Scientist: The site mixes exposed hydrocarbon with acidic and basic side chains, so a binder has to cover greasy patches without stranding charges. It lies on the Organiser of macrodomain of Terminus of chromosome, from a Gammaproteobacteria bacterium, and the binder is a nanobody.

Target sequence: MTIEKITMADQFYATQWLHVMLNKDDWLSSQIDQVVKARDEFKKICLANTPDRLNDFCKTWLSPTQWAELDKTITAARERRKSTAEQDEHHAGVNLTHRAKFILERLSKQYDCSISDVIEQHLVDRVNCDLPSN

Starting nanobody: QVQLQESGGGLVQAGGSLRLSCKASGIISNIYDMTWYRQAPGKERELVALIYRGRSAATVDSVKGRFTISRDNVQNTVYLEMNNLKPEDTAVYYCNAESLLTLLDYWGQGTQVTVSS

In silico complex, binder last:
């Protein structure tokens, strides 16, 4: 199964996977100046927080083989999310404001994924970008 | 917040050696990717060497065999061992610490290396 592009629901997993792979010896390139350039661009894309920019990064920097590796892992992650949602009616207990719940429900419908997937995708952005220190 | 302090620069004769240090405070340096850059007068800053989490240390070709980057996690310090120095190595040397996880990066103020002929 082949994915056409990284979606908002994929962004958390794809970003985490790429963080690891961009540091691996020679996975991206044996030319370390190219590795530095790709990492600099990747950081800007993480700040922009859009899947379109992440897809453009992958198109620019990944070979077809490297894309196939990412495709395989995203496909597996999509199947895991589908299986969990189908089997798990239990819900981790948290108190949310009505506004927070409304936002999550809107995003869930917009991206056709579970509220848990919305939260996990949004929290990637918080993990990947530190808040300014006080 | 990370603060970086370079040291070990100075004036040295061609063929000599220096060891630069970059001491990181406020974090353990083994969780950041560390890089040395240099900038000669009138030139753009250029990569010299890197030591990333999860890969082998590496140098650019122009200093291969002469420069070595290493890390001491106990001292939270990254070193650049520079041997067989040449006048073209004259520059301000900067260390950089960054993390793809936090997307922050930090720079030292630099240390001057001057190699006289």
């Amino acid at each position: 199964m082949t994915i056409e592009k990284i979606t908002m629901a994929d962004q958390f997993y794809a970003t985490q996977w790429l963080h690891v792979m961009l540091n691996k010896d020679d996975w991206l390139s044996s030319q370390i100046d190219q590795v530095v350039k790709a990492r600099d661009e990747f950081k800007k894309i993480c700040l922009a927080n859009t899947p379109d920019r992440l897809n453009d990064f992958c198109k620019t920097w990944l070979s077809p083989t490297q894309w196939a590796e990412l495709d395989k892992t995203i496909t597996a992650a999509r199947e895991r999310r589908k299986s969990t949602a189908e089997q798990d009616e239990h819900h981790a207990g948290v108190n949310l404001t009505h506004r927070a719940k409304f936002i999550l429900e809107r995003l869930s419908k917009q991206y056709d994924c579970s509220i848990s997937d919305v939260i996990e995708q949004h929290l990637v952005d918080r993990v990947n970008c530190d808040l300014p220190s006080n | 917040q990370v603060q970086l302090q370079e040291s070990g620069g100075g004036l040295v004769q061609a063929g000599g050696s220096l060891r630069l240090s970059c001491k990181a405070s406020g974090i353990i340096s083994n969780i950041y990717d560390m890089t040395w850059y240099r900038q000669a007068p009138g030139k753009e800053r250029e990569l010299v060497a890197l030591i990333y989490r999860g890969r082998s240390a590496a140098t650019v070709d122009s200093v291969k065999g002469r420069f070595t980057i290493s890390r001491d996690n106990v001292q939270n310090t990254v070193y650049l061992e520079m041997n067989n120095l040449k006048p073209e190595d004259t520059a301000v040397y900067y260390c950089n610490a960054e993390s793809l996880l936090t997307l922050l990066d930090y720079w030292g103020q630099g240390t001057q290396v001057t190699v006289s002929s």

Colleague: All the structures and binding changes here are a model's predictions, with nothing measured. Numbering runs sequentially along each chain, without an antibody scheme. Each round is compared with the parent sequence, the best design up to that point.

Scientist: The first round is Y52L, in CDR2, where the binder's Tyr52 rests against the target's Arg39. What happens?

Colleague: The modelled interface deteriorates, and the binder has no reliable placement. Leucine may be a poor substitute for a flat ring with a polar tip.

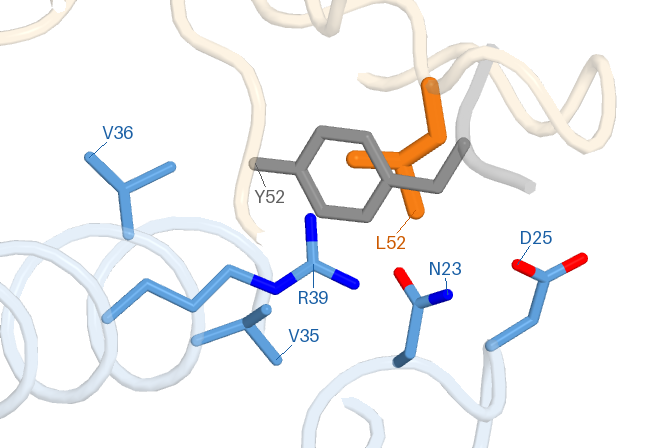
Y52L near target Asp25 and Arg39, with the old side chain gray, the new one orange and target residues blue. Only one of the repeated predictions is pictured each time, with dashes for its possible hydrogen bonds; the description keeps to bonds found in a majority of the models.

Scientist: What about Y52S/E98D? Besides that tyrosine, it replaces Glu98 in CDR3, which forms salt bridges with the target's Arg39 and Lys43 and lies near its Asp40.

Colleague: Predicted affinity decreases, leaving the pose uncertain. Both side chains get shorter and might fall short of their partners, but their effects can't be separated.

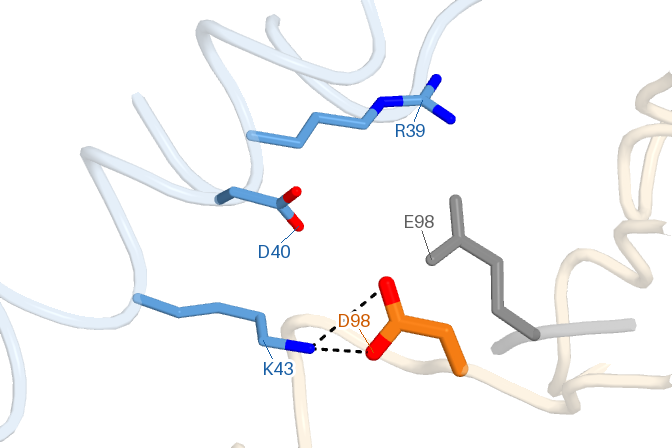
E98D with target Arg39, Asp40 and Lys43.

Scientist: D105E lengthens a CDR3 acid that only grazes the target's Lys43. Does that matter?

Colleague: Predicted affinity is about the same, so the parent sequence stays. Glu105 does form a salt bridge with Lys43, but an exposed ion pair may barely repay the cost of displacing water.

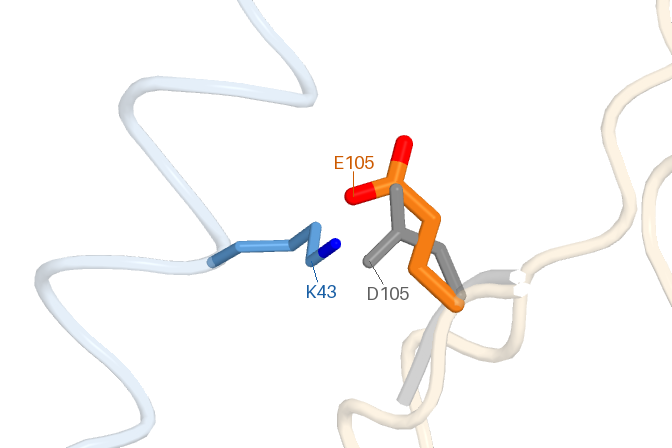
D105E with target Lys43, the old binder laid onto the new pose.

Scientist: Y52S/L100Y changes the tyrosine together with Leu100, which sits among the target's His19, Arg39, Phe42 and Lys43. How does it fare?

Colleague: It is a poorer predicted binder, with no dependable pose. Losing Tyr52 could be enough to explain that, so it says little about a ring at position 100.

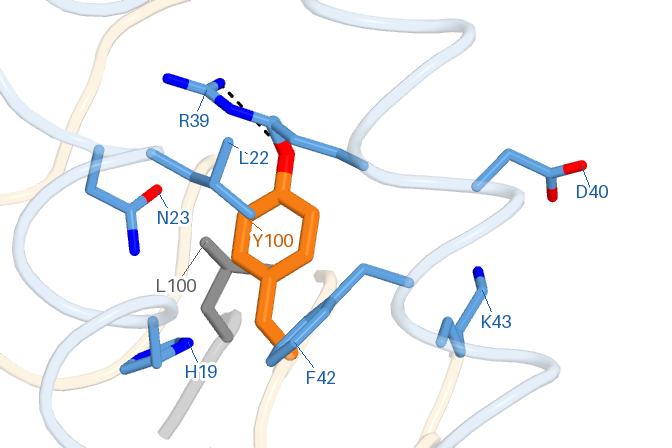
L100Y with target His19, Arg39, Phe42 and Lys43.

Scientist: And A58M/L103N? The binder's Ala58 touches target Ile32, while its Leu103 lies against target Lys43, Cys46 and Leu47.

Colleague: The modelled interface deteriorates, and no convincing arrangement emerges. Asparagine may be too polar for that patch, or methionine too bulky beside Ile32.

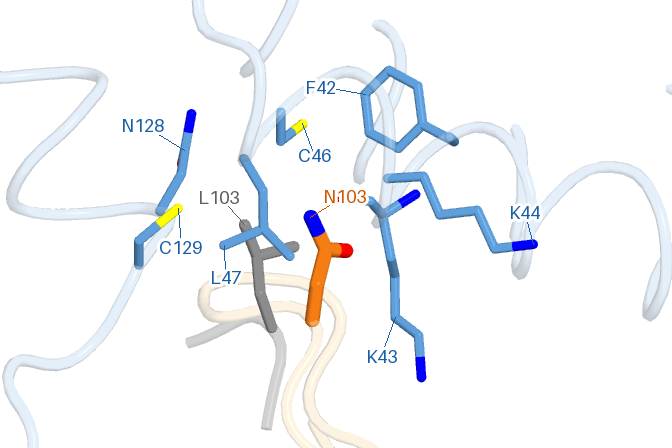
L103N with target Lys43, Cys46 and Leu47, the variant laid onto the earlier design's pose.

Scientist: D33L replaces a CDR1 aspartate that lies against the target's Arg39 and pairs with its charge. What follows?

Colleague: Predicted affinity decreases, and the model can't place the binder confidently. Leucine cannot make a salt bridge, which suggests that the charge matters here.

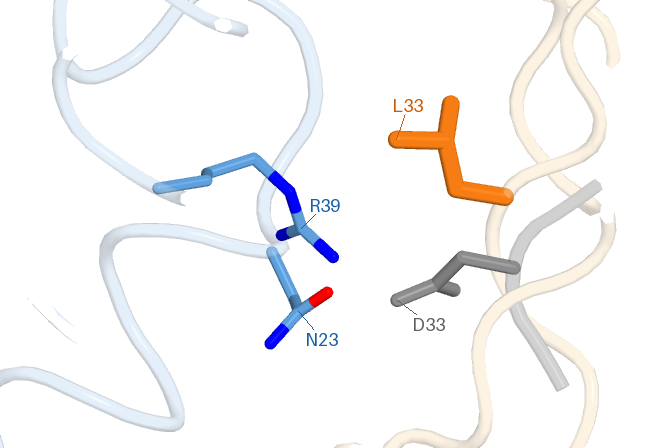
D33L with target Asn23 and Arg39.

Scientist: G54T/A58D changes two CDR2 residues. Gly54 skims the target's Asn23, Lys24 and Asp25, and Ala58 touches its Ile32. What is the result?

Colleague: The modelled interface improves, making this the parent sequence. Thr54 hydrogen-bonds to Asp25 and rests against it, while Asp58 still meets Ile32.

The pose also shifts. Tyr52 moves from target Arg39 to Asp25, Leu100 reaches Asn23, and Glu98 settles against Lys43. Asp33 loses its packing with Arg39, and Arg53 a backbone hydrogen bond to Asn23. Threonine's hydroxyl plausibly anchors the loop, though neither replacement is isolated.

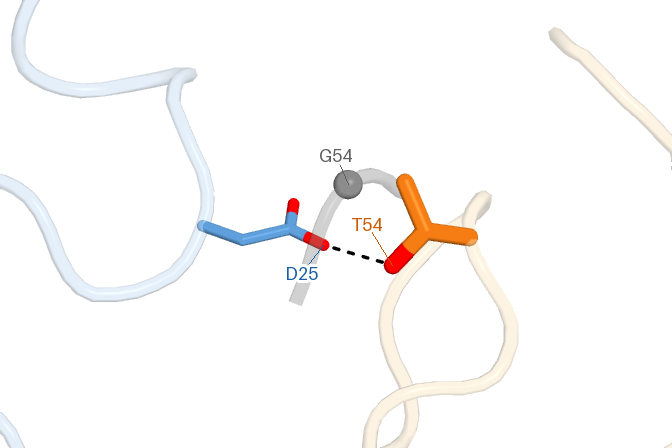
G54T with target Asp25, the old binder laid onto the new pose.

Scientist: Nearby, the binder's Ser56 now makes only faint contact with target Asp25. What does S56K do?

Colleague: Predicted affinity increases, and Lys56 is carried forward. It lies along the target's Asp26 and forms a salt bridge with it, while Tyr52 gains a hydrogen bond to the Asp25 backbone. A long, positive side chain seems well suited to this acidic loop.

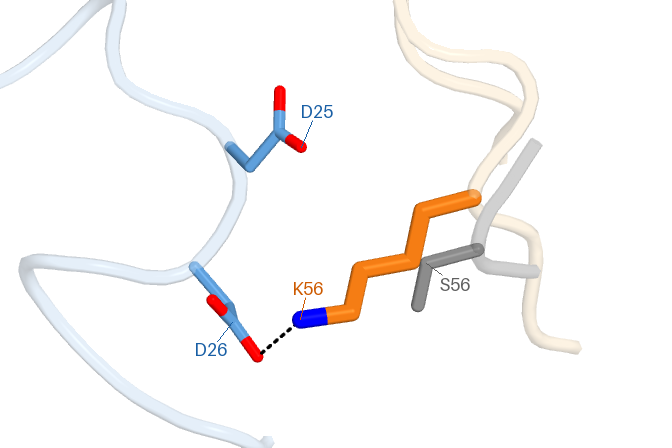
S56K with target Asp25 and Asp26.

Scientist: Consider L50Y/Y52F. Leu50 covers target Ile32, and Tyr52 has that backbone hydrogen bond and leans on Asp25 and Asp26.

Colleague: This is a far poorer predicted binder, without a trustworthy pose. Phenylalanine has no hydroxyl to offer, and the larger residue at position 50 might also crowd Ile32.

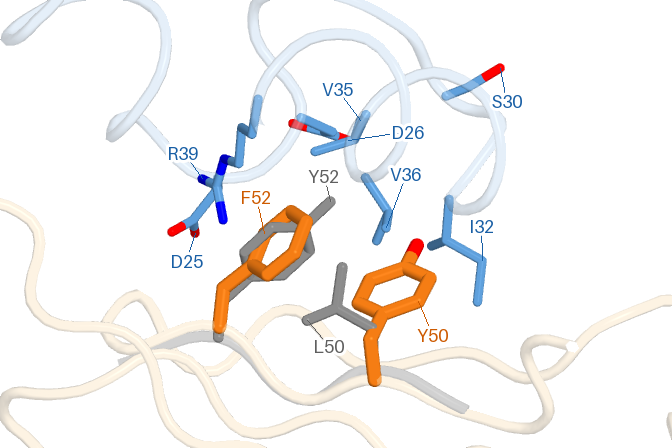
L50Y/Y52F with target Asp25, Asp26 and Ile32, the variant laid onto the earlier design's pose.

Scientist: T59E/L101G involves two marginal contacts: Thr59 in CDR2 brushes target Ile32, and Leu101 in CDR3 brushes Asn23. How does it compare?

Colleague: The modelled interface deteriorates. Glu59 still hardly meets Ile32, and Gly101 just grazes His19 and Asn23. Asp58 gains packing with Ile32, but Lys56 loses its packing with Asp26. Glycine might loosen CDR3, though the contacts give no clear explanation.

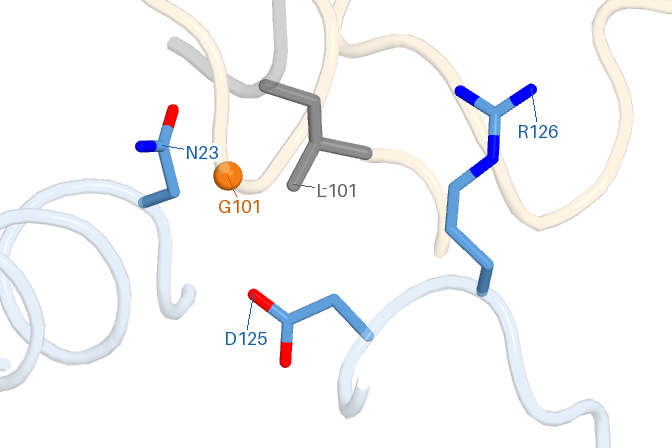
L101G with target Asn23, Asp125 and Arg126.

Scientist: Y52S/D58R takes the ring away from the target's Asp25 and Asp26 and reverses the charge of Asp58, which lightly touches its Ser30 and Ile32. What is predicted?

Colleague: Predicted affinity decreases sharply, and the placement is unreliable. Serine is probably too short to bond as tyrosine does, which leaves arginine's own effect unknown.

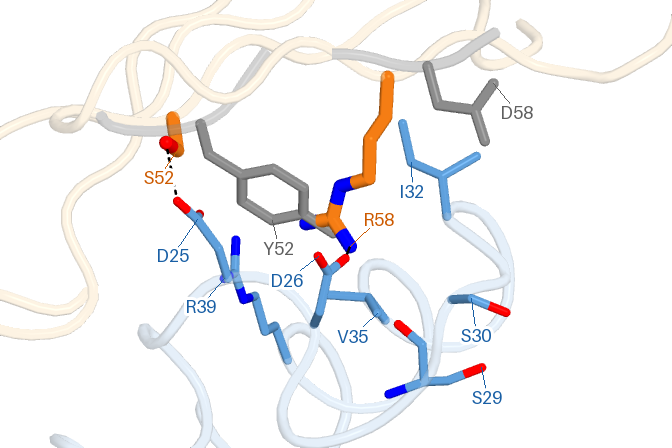
Y52S/D58R with target Asp25, Asp26, Ser30 and Ile32.

Scientist: Y52F alone keeps the ring beside the target's Asp25 and Asp26, removing only the hydroxyl. What then?

Colleague: The modelled interface deteriorates badly. Phe52 still lies against Asp25, but the backbone hydrogen bond and the Asp26 contact disappear, and the binder's Val60 leaves target Ile32. This isolates the hydroxyl, which apparently helps hold the surrounding surface in register.

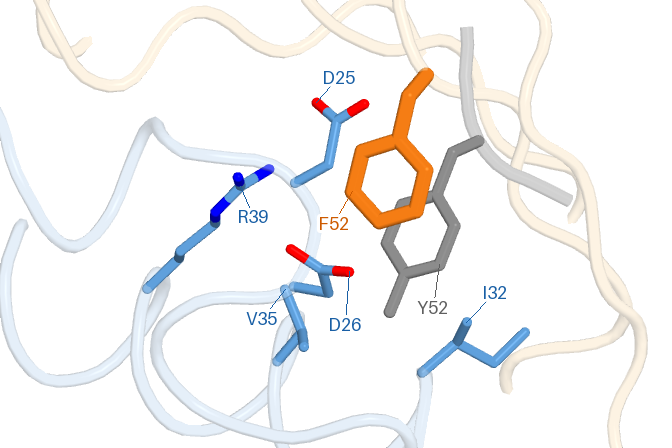
Y52F with target Asp25, Asp26 and Ile32.

Scientist: R53S replaces a CDR2 arginine that hydrogen-bonds to both the backbone and side chain of target Asn23, yet sits near the positive Arg39. Which way does it go?

Colleague: It is a poorer predicted binder. Ser53 has no lasting contact with the target, so arginine's hydrogen bonds probably outweigh the repulsion.

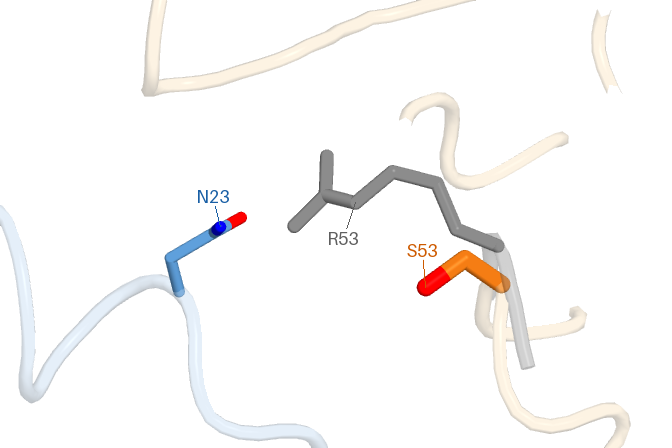
R53S with target Asn23.

Scientist: In CDR3, Thr102 makes no consistent contact, and Leu103 lies against the target's Lys43 and Cys46. What about T102L/L103F?

Colleague: Predicted affinity increases, and both replacements enter the parent sequence. Phe103 keeps those partners and adds His19 and Asn128, whereas Leu102 only skims target Arg126. Leu100 gains packing with His19 and Leu101 a backbone hydrogen bond to Asn23, although Glu98 loses its packing with Lys43. The broader ring may cover this patch better, but Leu102 could contribute too.

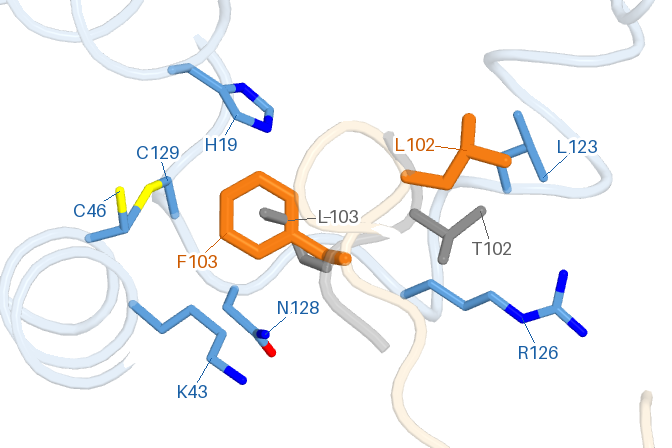
T102L/L103F with target His19, Lys43, Cys46, Arg126 and Asn128, the old binder laid onto the new pose.

Scientist: Y52N/L101F changes the tyrosine bonded to target Asp25, along with Leu101, whose backbone hydrogen-bonds to target His19 and Asn23. How does that turn out?

Colleague: The result is a much poorer predicted binder with no credible pose. Asparagine can donate hydrogen bonds but probably lacks the reach. With Tyr52 gone, Phe101 can't be judged separately.

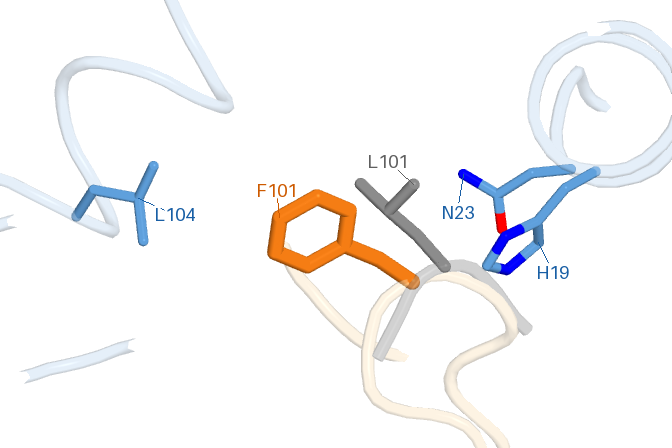
L101F with target His19 and Asn23, the variant laid onto the earlier design's pose.

Scientist: L50I/F103Y reshapes the leucine on target Ile32 and adds a hydroxyl to the ring touching His19, Lys43, Cys46 and Asn128. What is the effect?

Colleague: The modelled interface deteriorates steeply. Ile50 still touches Ile32, joined by Asp58, and Tyr103 trades target Asn128 for Asp130. Arg53 and Leu101 each lose a hydrogen bond to Asn23. Either replacement might nudge the binder out of alignment there.

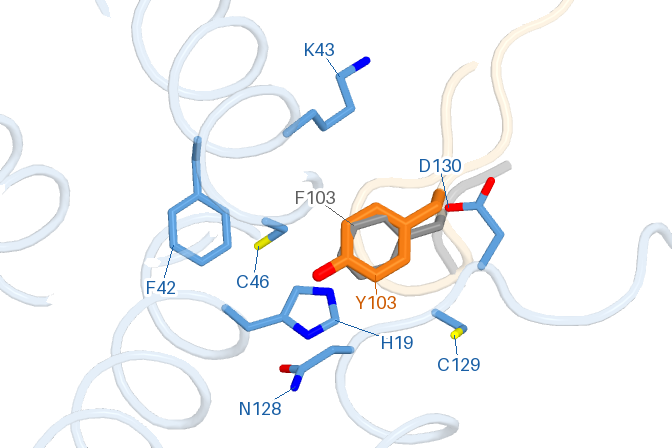
F103Y with target His19, Lys43, Cys46 and Asp130.

Scientist: Take L100F/D105E. Leu100 bonds through its backbone to target His19 and nestles among His19, Leu22, Asn23, Arg39 and Lys43. Asp105 by now has a salt bridge with Lys43.

Colleague: The modelled interface improves, so both replacements are kept. Phe100 retains leucine's contacts and adds target Phe42, which Phe103 now touches too. Glu105 preserves the salt bridge. The Tyr52 contact with Asp26, the Glu98 bridge to Arg39 and the Leu101 bond to Asn23 are lost. D105E alone made little difference earlier, so aromatic packing is the likelier cause, though the parent sequence has since changed.

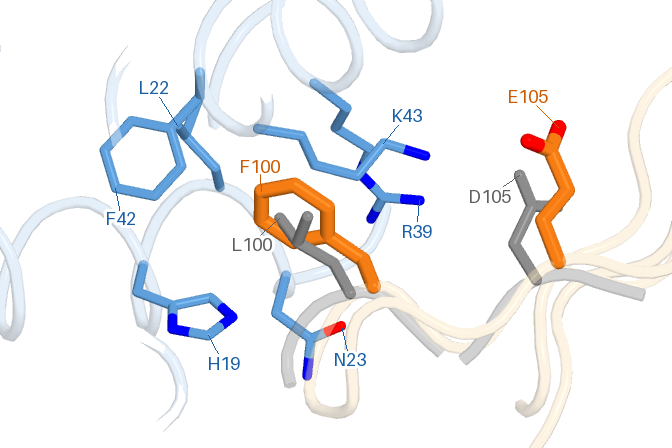
L100F/D105E with target His19, Leu22, Arg39, Phe42 and Lys43.

Scientist: Which design comes out best overall?

Colleague: That one, carrying G54T/S56K/A58D/L100F/T102L/L103F/D105E. It is a far better predicted binder than the starting nanobody, and its interface is modelled with confidence.

Final sequence: QVQLQESGGGLVQAGGSLRLSCKASGIISNIYDMTWYRQAPGKERELVALIYRTRKADTVDSVKGRFTISRDNVQNTVYLEMNNLKPEDTAVYYCNAESFLLFLEYWGQGTQVTVSS

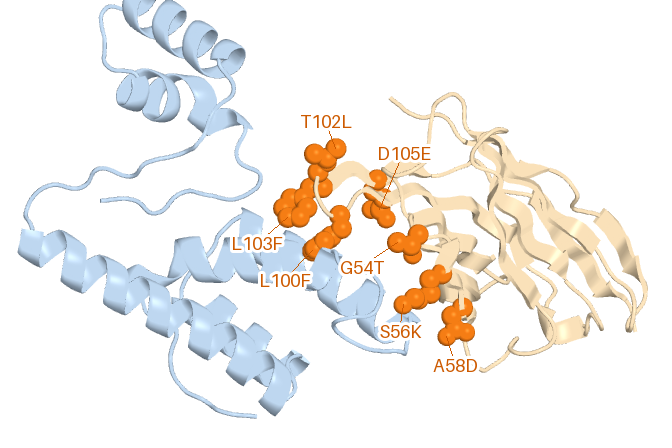
The whole final complex, with the target pale blue, the binder pale orange and side chains that differ from the start as orange spheres.

Scientist: So what does this target want from a binder?

Colleague: The predictions favor a polar CDR2 against the target's Asn23, Asp25 and Asp26. That means tyrosine with its hydroxyl at position 52, a long hydrogen-bond donor such as Arg53, and a positive Lys56, with Thr54 as a likely helper.

In CDR3 they favor phenylalanines at positions 100 and 103 over the target's His19, Phe42 and neighboring helix surface, although each arrives with another replacement. The binder's acids meet the basic residues: Asp33 pairs with Arg39, and Glu98 and Glu105 with Lys43. Its Leu47, Leu50 and Val60 cover target Ile32.

Above all, the predictions argue against replacing Tyr52, and also against removing the charge at position 33 or shortening Arg53 to serine. Changing Leu50 or putting a polar group at position 103 looks unfavorable too, though that evidence comes only from paired replacements.